Student: How does a binder cover a surface where greasy side chains sit among amides, hydroxyls and charges? The target is an HTH merR-type domain-containing protein from Lactobacillaceae, and the binder is an 80-residue minibinder.

Target: MTNGTRSDFQEMFHKGQLTIGISELSRMTGVSPRQLRYWQKKGYIIPKNQDEPGRARIYNMRMVIKAAAMSNLLQTGYTLKAAAAQVDERMQPAQTMYHVLFDRYQGFEVADNGEILVDLGPFDPDPTQELYAKLVDNQAKFELKSKE

Starting binder: MNKKALLKFFMYLVKAVIYLTGLDPDSSEEQKEYTKKQLKNIAKLLVEKYGDDDIDDDDKEEILKEMFEMVDEIFDEIKQ

Computed backbone of the complex, before any changes:
């Protein structure tokens, strides 16, 4: 069906399909390339290709958002270390949510009425049942279905 | 990315930056203006780098104008 467009945006955002080099990161965030290289050296921003030494550094859009937020907090008086810590703390719930969803996610099903059911795997308290999530009137709802 | 996709992605990006910086109605005007400038710079580069090749320069300017208006509208709501 038609759930590919929504999945495409989520995948692009989280898997770093939209990537940039340090010059573009600098122009997007207002942070100088010298400062960005220092932030990378300190571990505050992490290039997508960190495990490939000798290659030009590329960053995903998550790092663009983090660098912009850090630069913003510096303007309000945070130290660099404090700005990085604050942004990481605020990013943590979203990172945890995506990790949980990625670990549980097994696919989509389209019900007869056109509803999309997100398969989240066995329900831990009662593994004979499969946990599904769906949207009803733009609200998330859970369902349990017997696996048999 | 087509126009609809660019605008939708930019909306999510704007909300993420606002959340991560902790911007609220009590934030200084200096911080709010700095953030608006950052988001507008990001909008320019998103359209430039990730717009579909068949989007002409006039359409790119229209998309960018809509992104700038989106930023201004969101920040006007923060002042409440």
């Amino acid at each position: 069906m038609t759930n590919g467009t929504r999945s495409d945006f989520q995948e692009m955002f989280h898997k770093g399909q939209l990537t940039i080099g340090i010059s573009e990161l600098s122009r997007m965030t207002g942070v100088s390339p010298r400062q960005l290289r220092y932030w990378q050296k300190k571990g505050y921003i992490i290039p997508k290709n960190q495990d490939e030494p000798g290659r030009a550094r590329i960053y995903n859009m998550r790092m663009v958002i983090k660098a912009a937020a850090m630069s913003n907090l510096l303007q309000t008086g945070y130290t660099l270390k404090a700005a990085a810590a604050q942004v990481d703390e605020r990013m943590q719930p979203a990172q945890t949510m995506y990790h949980v969803l990625f670990d549980r996610y097994q696919g989509f099903e389209v019900a007869d009425n056109g509803e999309i059911l997100v398969d989240l795997g066995p329900f831990d308290p009662d593994p004979t049942q499969e946990l599904y999530a769906k949207l009803v009137d733009n609200q998330a709802k859970f369902e349990l279905k017997s696996k048999e | 990315m087509n126009k609809k996709a660019l605008l939708k992605f930019f909306m999510y990006l704007v909300k993420a930056v606002i959340y991560l910086t902790g911007l609220d109605p009590d934030s200084s005007e200096e911080q709010k203006e700095y953030t608006k400038k950052q988001l507008k710079n990001i909008a320019k580069l998103l359209v430039e780098k990730y717009g579909d090749d068949d989007i002409d320069d006039d359409d790119k300017e229209e998309i960018l104008k809509e992104m700038f208006e989106m930023v201004d509208e969101i920040f006007d709501e923060i002042k409440q």

Tutor: It has to bury nonpolar surface without stranding polar groups. Every complex here is a model, and every binding outcome a prediction drawn from it, not a measurement.

Student: The first step is Y34Q+Y50H. In binder helix 2, Y34 hydrogen-bonds to target S71 and rests on N72 and Q75; Y50 touches target L18 and I20 and bonds to the T19 backbone. What happens?

Tutor: Predicted binding is reduced. Q34 reaches only target Q75, and H50 only L18. Both lose contacts, so either could be responsible.

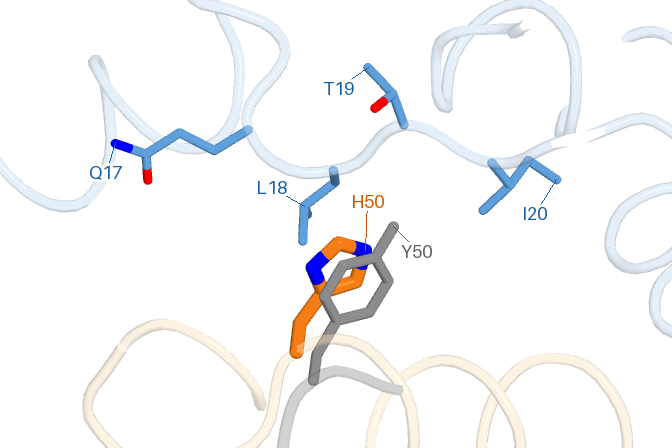
Y50H beside target L18, T19 and I20, with the old side chain gray, the new one orange and target residues blue. Each close-up shows one of several predicted models, with close polar atoms joined by dashes; a bond that most other predictions lack is treated as absent in the text.

Student: What about L45V? This helix 2 leucine lies against target R27 and M28.

Tutor: It comes out ahead in the prediction and enters the parent sequence. V45 keeps both neighbors and adds target E24, while binder E48 gains a salt bridge to target R27. The shorter side chain may let the helix settle closer.

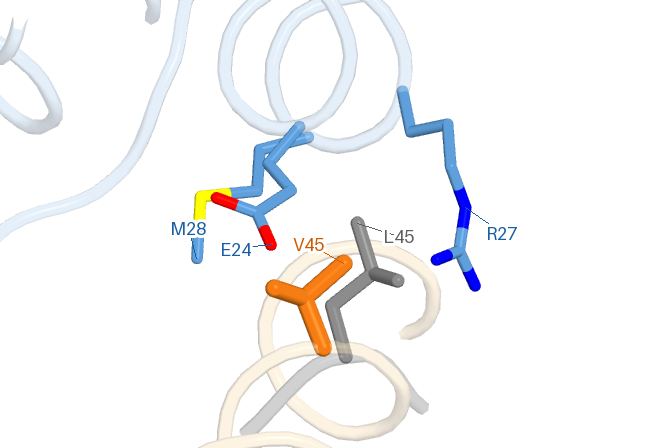
L45V with target E24, R27 and M28.

Student: Y34A removes the ring beside target S71, N72 and Q75. How does it fare?

Tutor: It is a poorer predicted binder. Alanine only grazes target Q75, and the likely cost is losing both packing and a hydrogen bond.

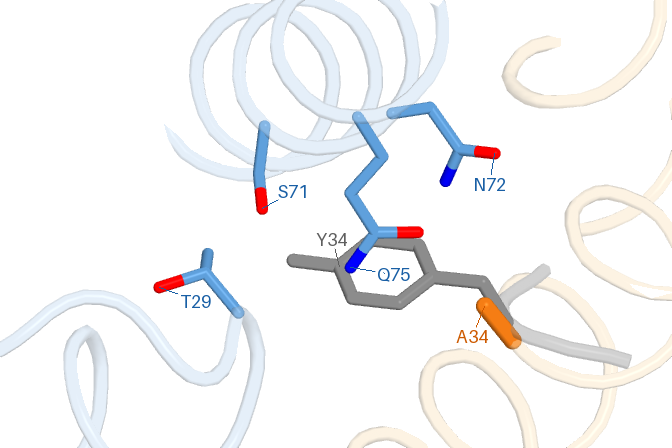
Y34A with target S71, N72 and Q75.

Student: And Q38M? In helix 2, Q38 hydrogen-bonds to target N72 and the backbones of T29 and A68.

Tutor: Predicted binding is about unchanged, so the parent sequence stays. Methionine lies against target T29 and A68 without those bonds; packing perhaps compensates in this setting.

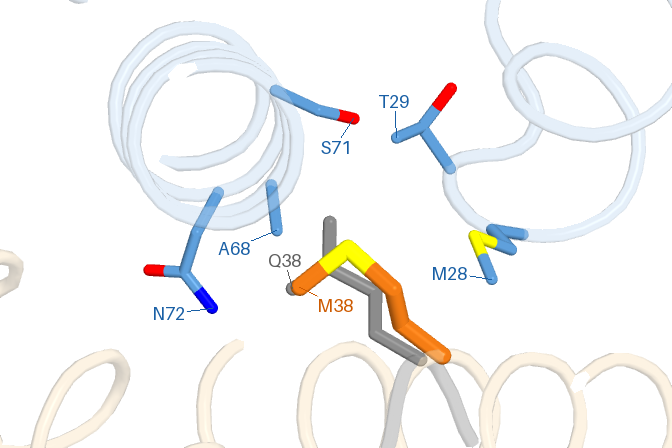
Q38M with target T29, A68 and N72.

Student: Next is K8E+F9L+Q31D. In helix 1, binder K8 has no lasting contact and binder F9 touches target L18 and M61. In helix 2, Q31 bonds to target N72 and touches T76.

Tutor: The predicted effect is positive, and all three carry forward. L9 nestles among target F9, F13 and L18, E8 brushes target F9, and D31 retains T76. Binder Y12 also gains target F13, and binder V17 gains I65 and A68. Helix 1 may fit more snugly, but no mutation can be credited separately.

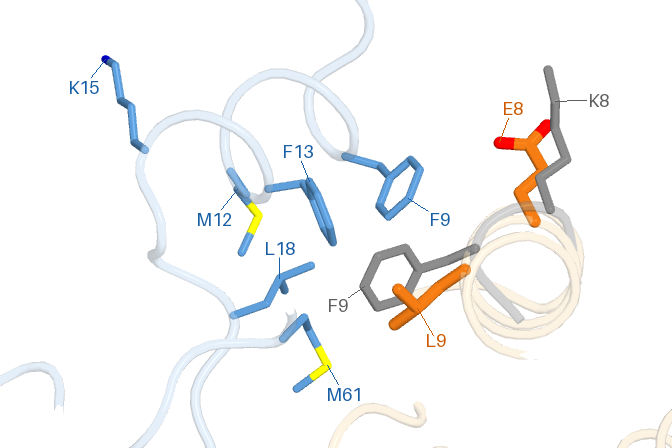
F9L and K8E with target F9, F13, L18 and M61.

Student: What of L23I+Q38M? Binder L23 is a loop residue with no persistent target contact, and Q38 still bonds to target T29, A68 and N72.

Tutor: The pair is inferior by the score. M38 touches those three without hydrogen bonding, and I23 stays off the target. Binder V17 and L20 lose target I65, suggesting a shift in helix 1.

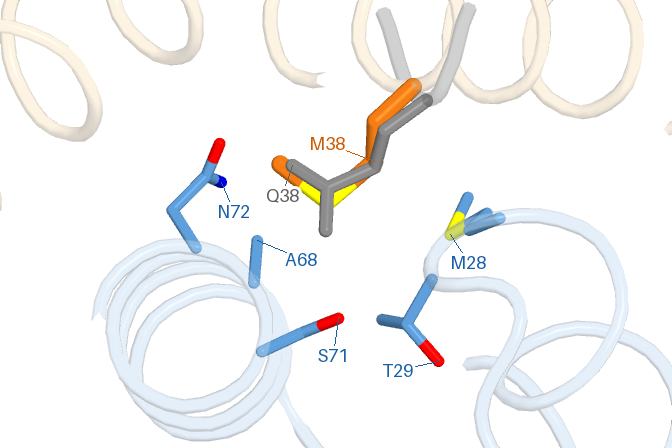
Q38M with target T29, A68 and N72.

Student: Now M1Y+E8H+Y34F. The binder's terminal M1 touches target F9, E8 skims it, and Y34 offers its hydroxyl to target S71.

Tutor: This comes out behind in the prediction. Y1 gains hydrogen bonds to target Q17 and the E11 backbone, and H8 still skims target F9. F34 keeps its packing but loses the S71 bond. That loss may matter, though it isn't isolated.

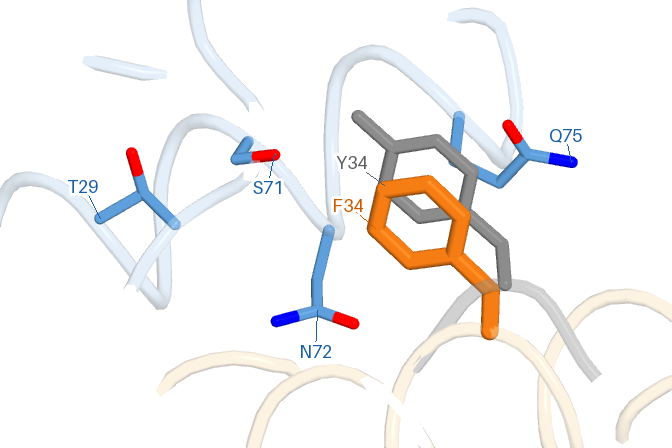
Y34F with target S71, N72 and Q75.

Student: What does Q38M alone do in the present parent sequence, replacing the amide bonded to target T29, A68 and N72?

Tutor: Here the predicted effect is negative. Packing again replaces hydrogen bonds, and binder V17 and L20 slip off target I65. The earlier parent sequence lacked those contacts, which may explain why it tolerated methionine.

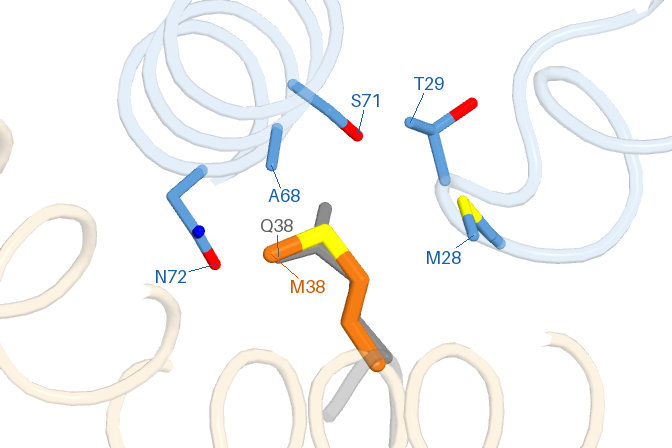
Q38M near target T29, A68 and N72.

Student: How about E30K+Y34N? In helix 2, E30 bonds to target Q75, while Y34 spans target S71, N72 and Q75.

Tutor: Predicted binding is essentially unchanged, and neither is kept. K30 has no regular partner, but N34 bonds to target Q75. Tyrosine is therefore not indispensable in every combination, although the contacts don't explain why this pair holds level.

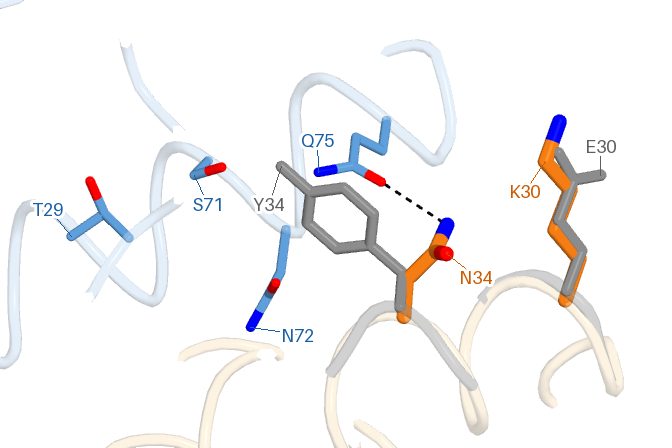
Y34N and E30K with target S71, N72 and Q75.

Student: Then D31Y+E48D? Binder D31 touches target T76, and binder E48 forms the salt bridge with target R27.

Tutor: Predicted binding is sharply reduced. Y31 lies on target N72 and T76, binder T21 loses its bond to N72, and D48 scarcely reaches R27. Aspartate is probably too short for the bridge, and the ring may crowd N72; their shares are unknown.

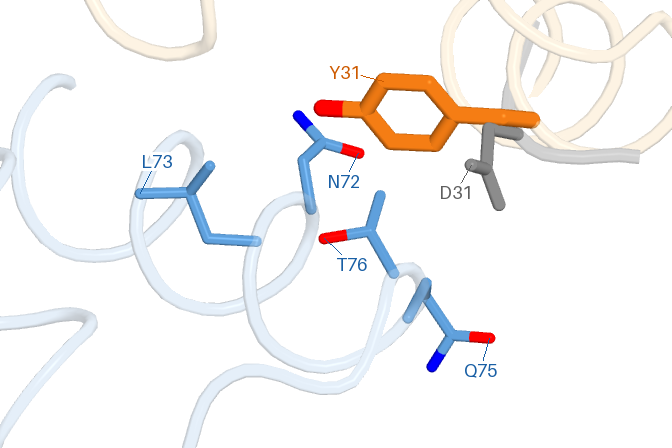
D31Y with target N72 and T76.

Student: What about L23I by itself, at that loop position with no lasting target contact?

Tutor: It is inferior by the score. I23 makes no contact either, yet binder V17 and L20 lose target I65, and binder T21 loses its N72 bond. Branching near the backbone may reshape the loop and displace helix 1.

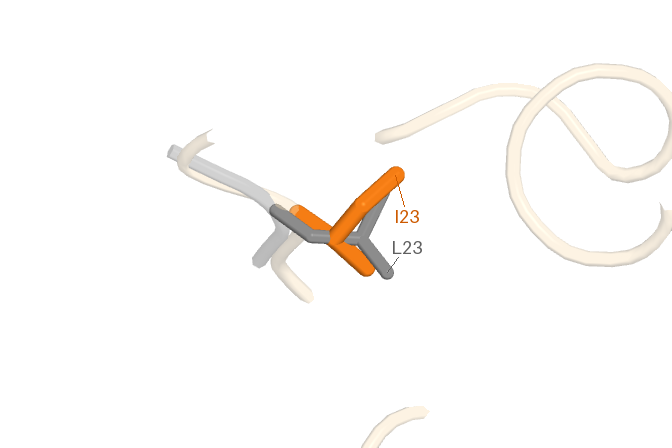
L23I, with no target residue near enough to draw.

Student: And D59E, in helix 3, where the aspartate has no regular target partner?

Tutor: The prediction is about level, so D59 stays. Glutamate preserves the charge and also sits away from the interface.

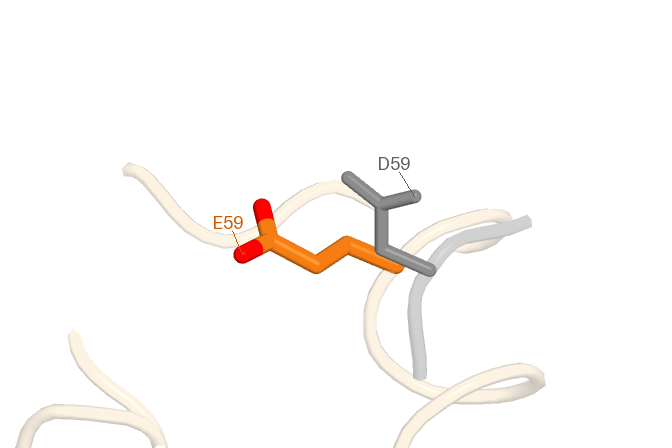
D59E, with no target residue within drawing range.

Student: What does N41K do? This helix 2 asparagine rests on target M28.

Tutor: Predicted binding hardly changes, and the mutation isn't adopted. Lysine also touches target M28, presumably through its hydrocarbon stem.

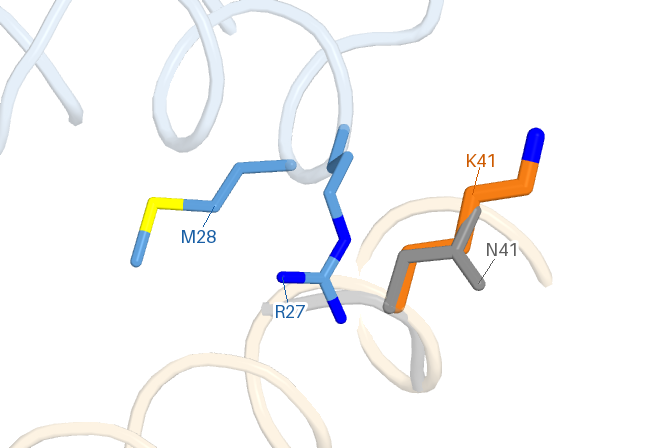
N41K with target R27 and M28.

Student: Next is N2S+A5G. Neither binder N2, in the terminal loop, nor A5, in helix 1, holds a target contact.

Tutor: This is a better predicted binder and becomes the parent sequence. S2 bonds to target D8 through both side chain and backbone, while G5 grazes target D8 and F9. Binder E8 gains a bond to target S7, and binder Y12 reaches target F9. Smaller residues may allow a closer approach, though the two are only seen together.

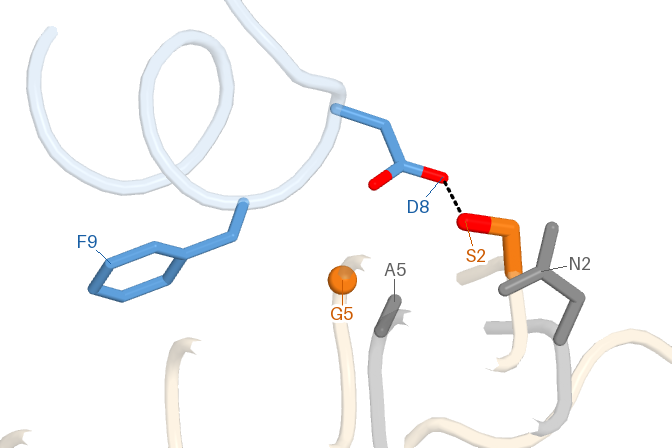
N2S and A5G with target D8 and F9.

Student: What about M1F+Y19T+L46M? Binder M1 touches target F9 and M12, Y19 in helix 1 lies on target R90, and L46 in helix 2 meets target M28.

Tutor: The set comes out behind in the prediction. F1 adds target L18, but T19 and M46 only brush their partners, and binder S2 loses its bonds to target D8. Those losses plausibly outweigh the added packing.

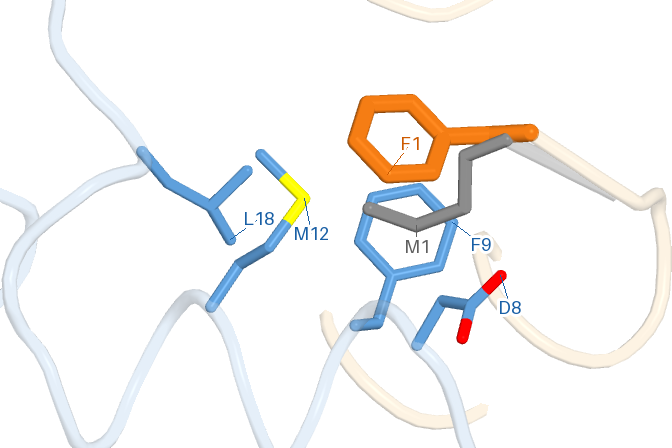
M1F with target F9, M12 and L18.

Student: And Y12E+T21E? In helix 1, Y12 lies against target F9, F13 and I65; T21 bonds to target N72 and, through its backbone, R90.

Tutor: The predicted effect is strongly negative. E12 leaves the hydrophobic patch and only skims target Q10 and Y98. E21 keeps an N72 bond and touches target A69, but loses the R90 bond. Replacing a ring with a charge on greasy surface is the likelier cause, though either may contribute.

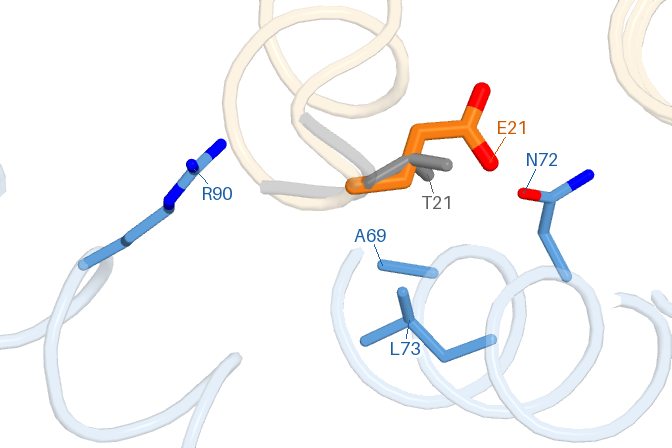
T21E with target A69, N72 and R90.

Student: How does E8F fare? Binder E8 bonds to target S7 and touches target F9.

Tutor: Predicted binding is reduced. F8 still touches target F9 but cannot bond to S7, and binder Y12 loses target F9 and F13. The new ring may be displacing its neighbor.

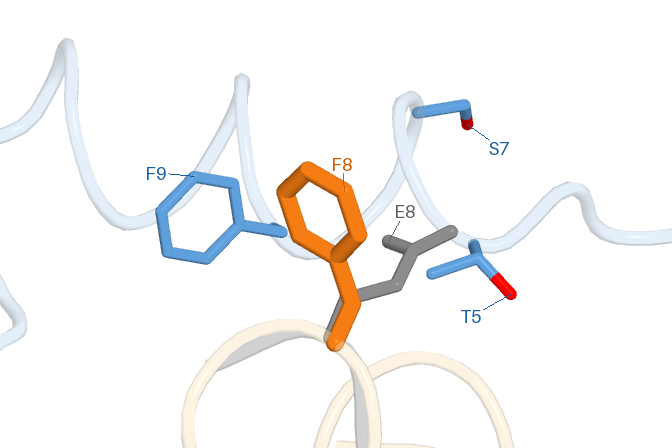
E8F with target S7 and F9.

Student: Which design leads overall?

Tutor: The one carrying N2S+A5G+K8E+F9L+Q31D+L45V. It is a far better predicted binder than the start, with a confidently modeled interface.

Final binder: MSKKGLLELFMYLVKAVIYLTGLDPDSSEEDKEYTKKQLKNIAKVLVEKYGDDDIDDDDKEEILKEMFEMVDEIFDEIKQ

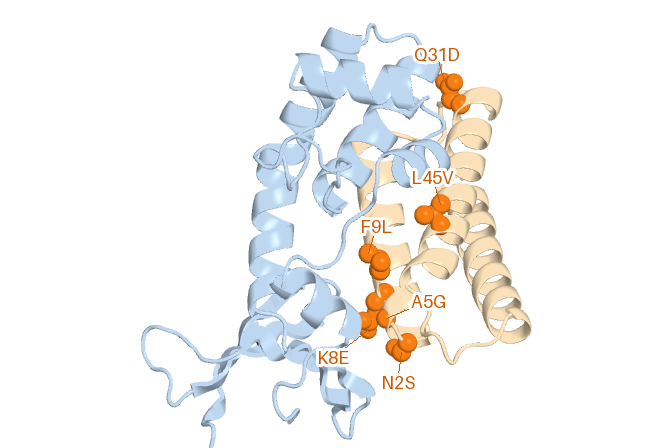
The final complex, with the target pale blue, the binder pale orange and side chains that differ from the start as orange spheres.

Student: So what does this target want?

Tutor: The predictions favor a nonpolar face on binder helix 1, with L9, Y12, L13, A16, V17 and L20 covering the patch around target F9, F13, M61 and I65. They also favor small residues at binder positions 2 and 5, as a pair, and polar partners for target S7 and D8.

On binder helix 2, they favor compact V45 beside target M28, and E48 and K49 reaching target R27 and E24. Binder T21, T35 and Q38 supply hydrogen bonds to target N72. Tyrosines suit binder positions 34 and 50, combining packing with a hydrogen bond, although N34 holds level alongside K30.

In the binder, the predictions argue against F8, I23, A34 and, with helix 1 seated as it now is, M38. The steepest predicted losses come from Y12E+T21E and D31Y+E48D, so be wary of putting charge on the greasy patch, crowding target N72 or shortening the salt bridge to target R27.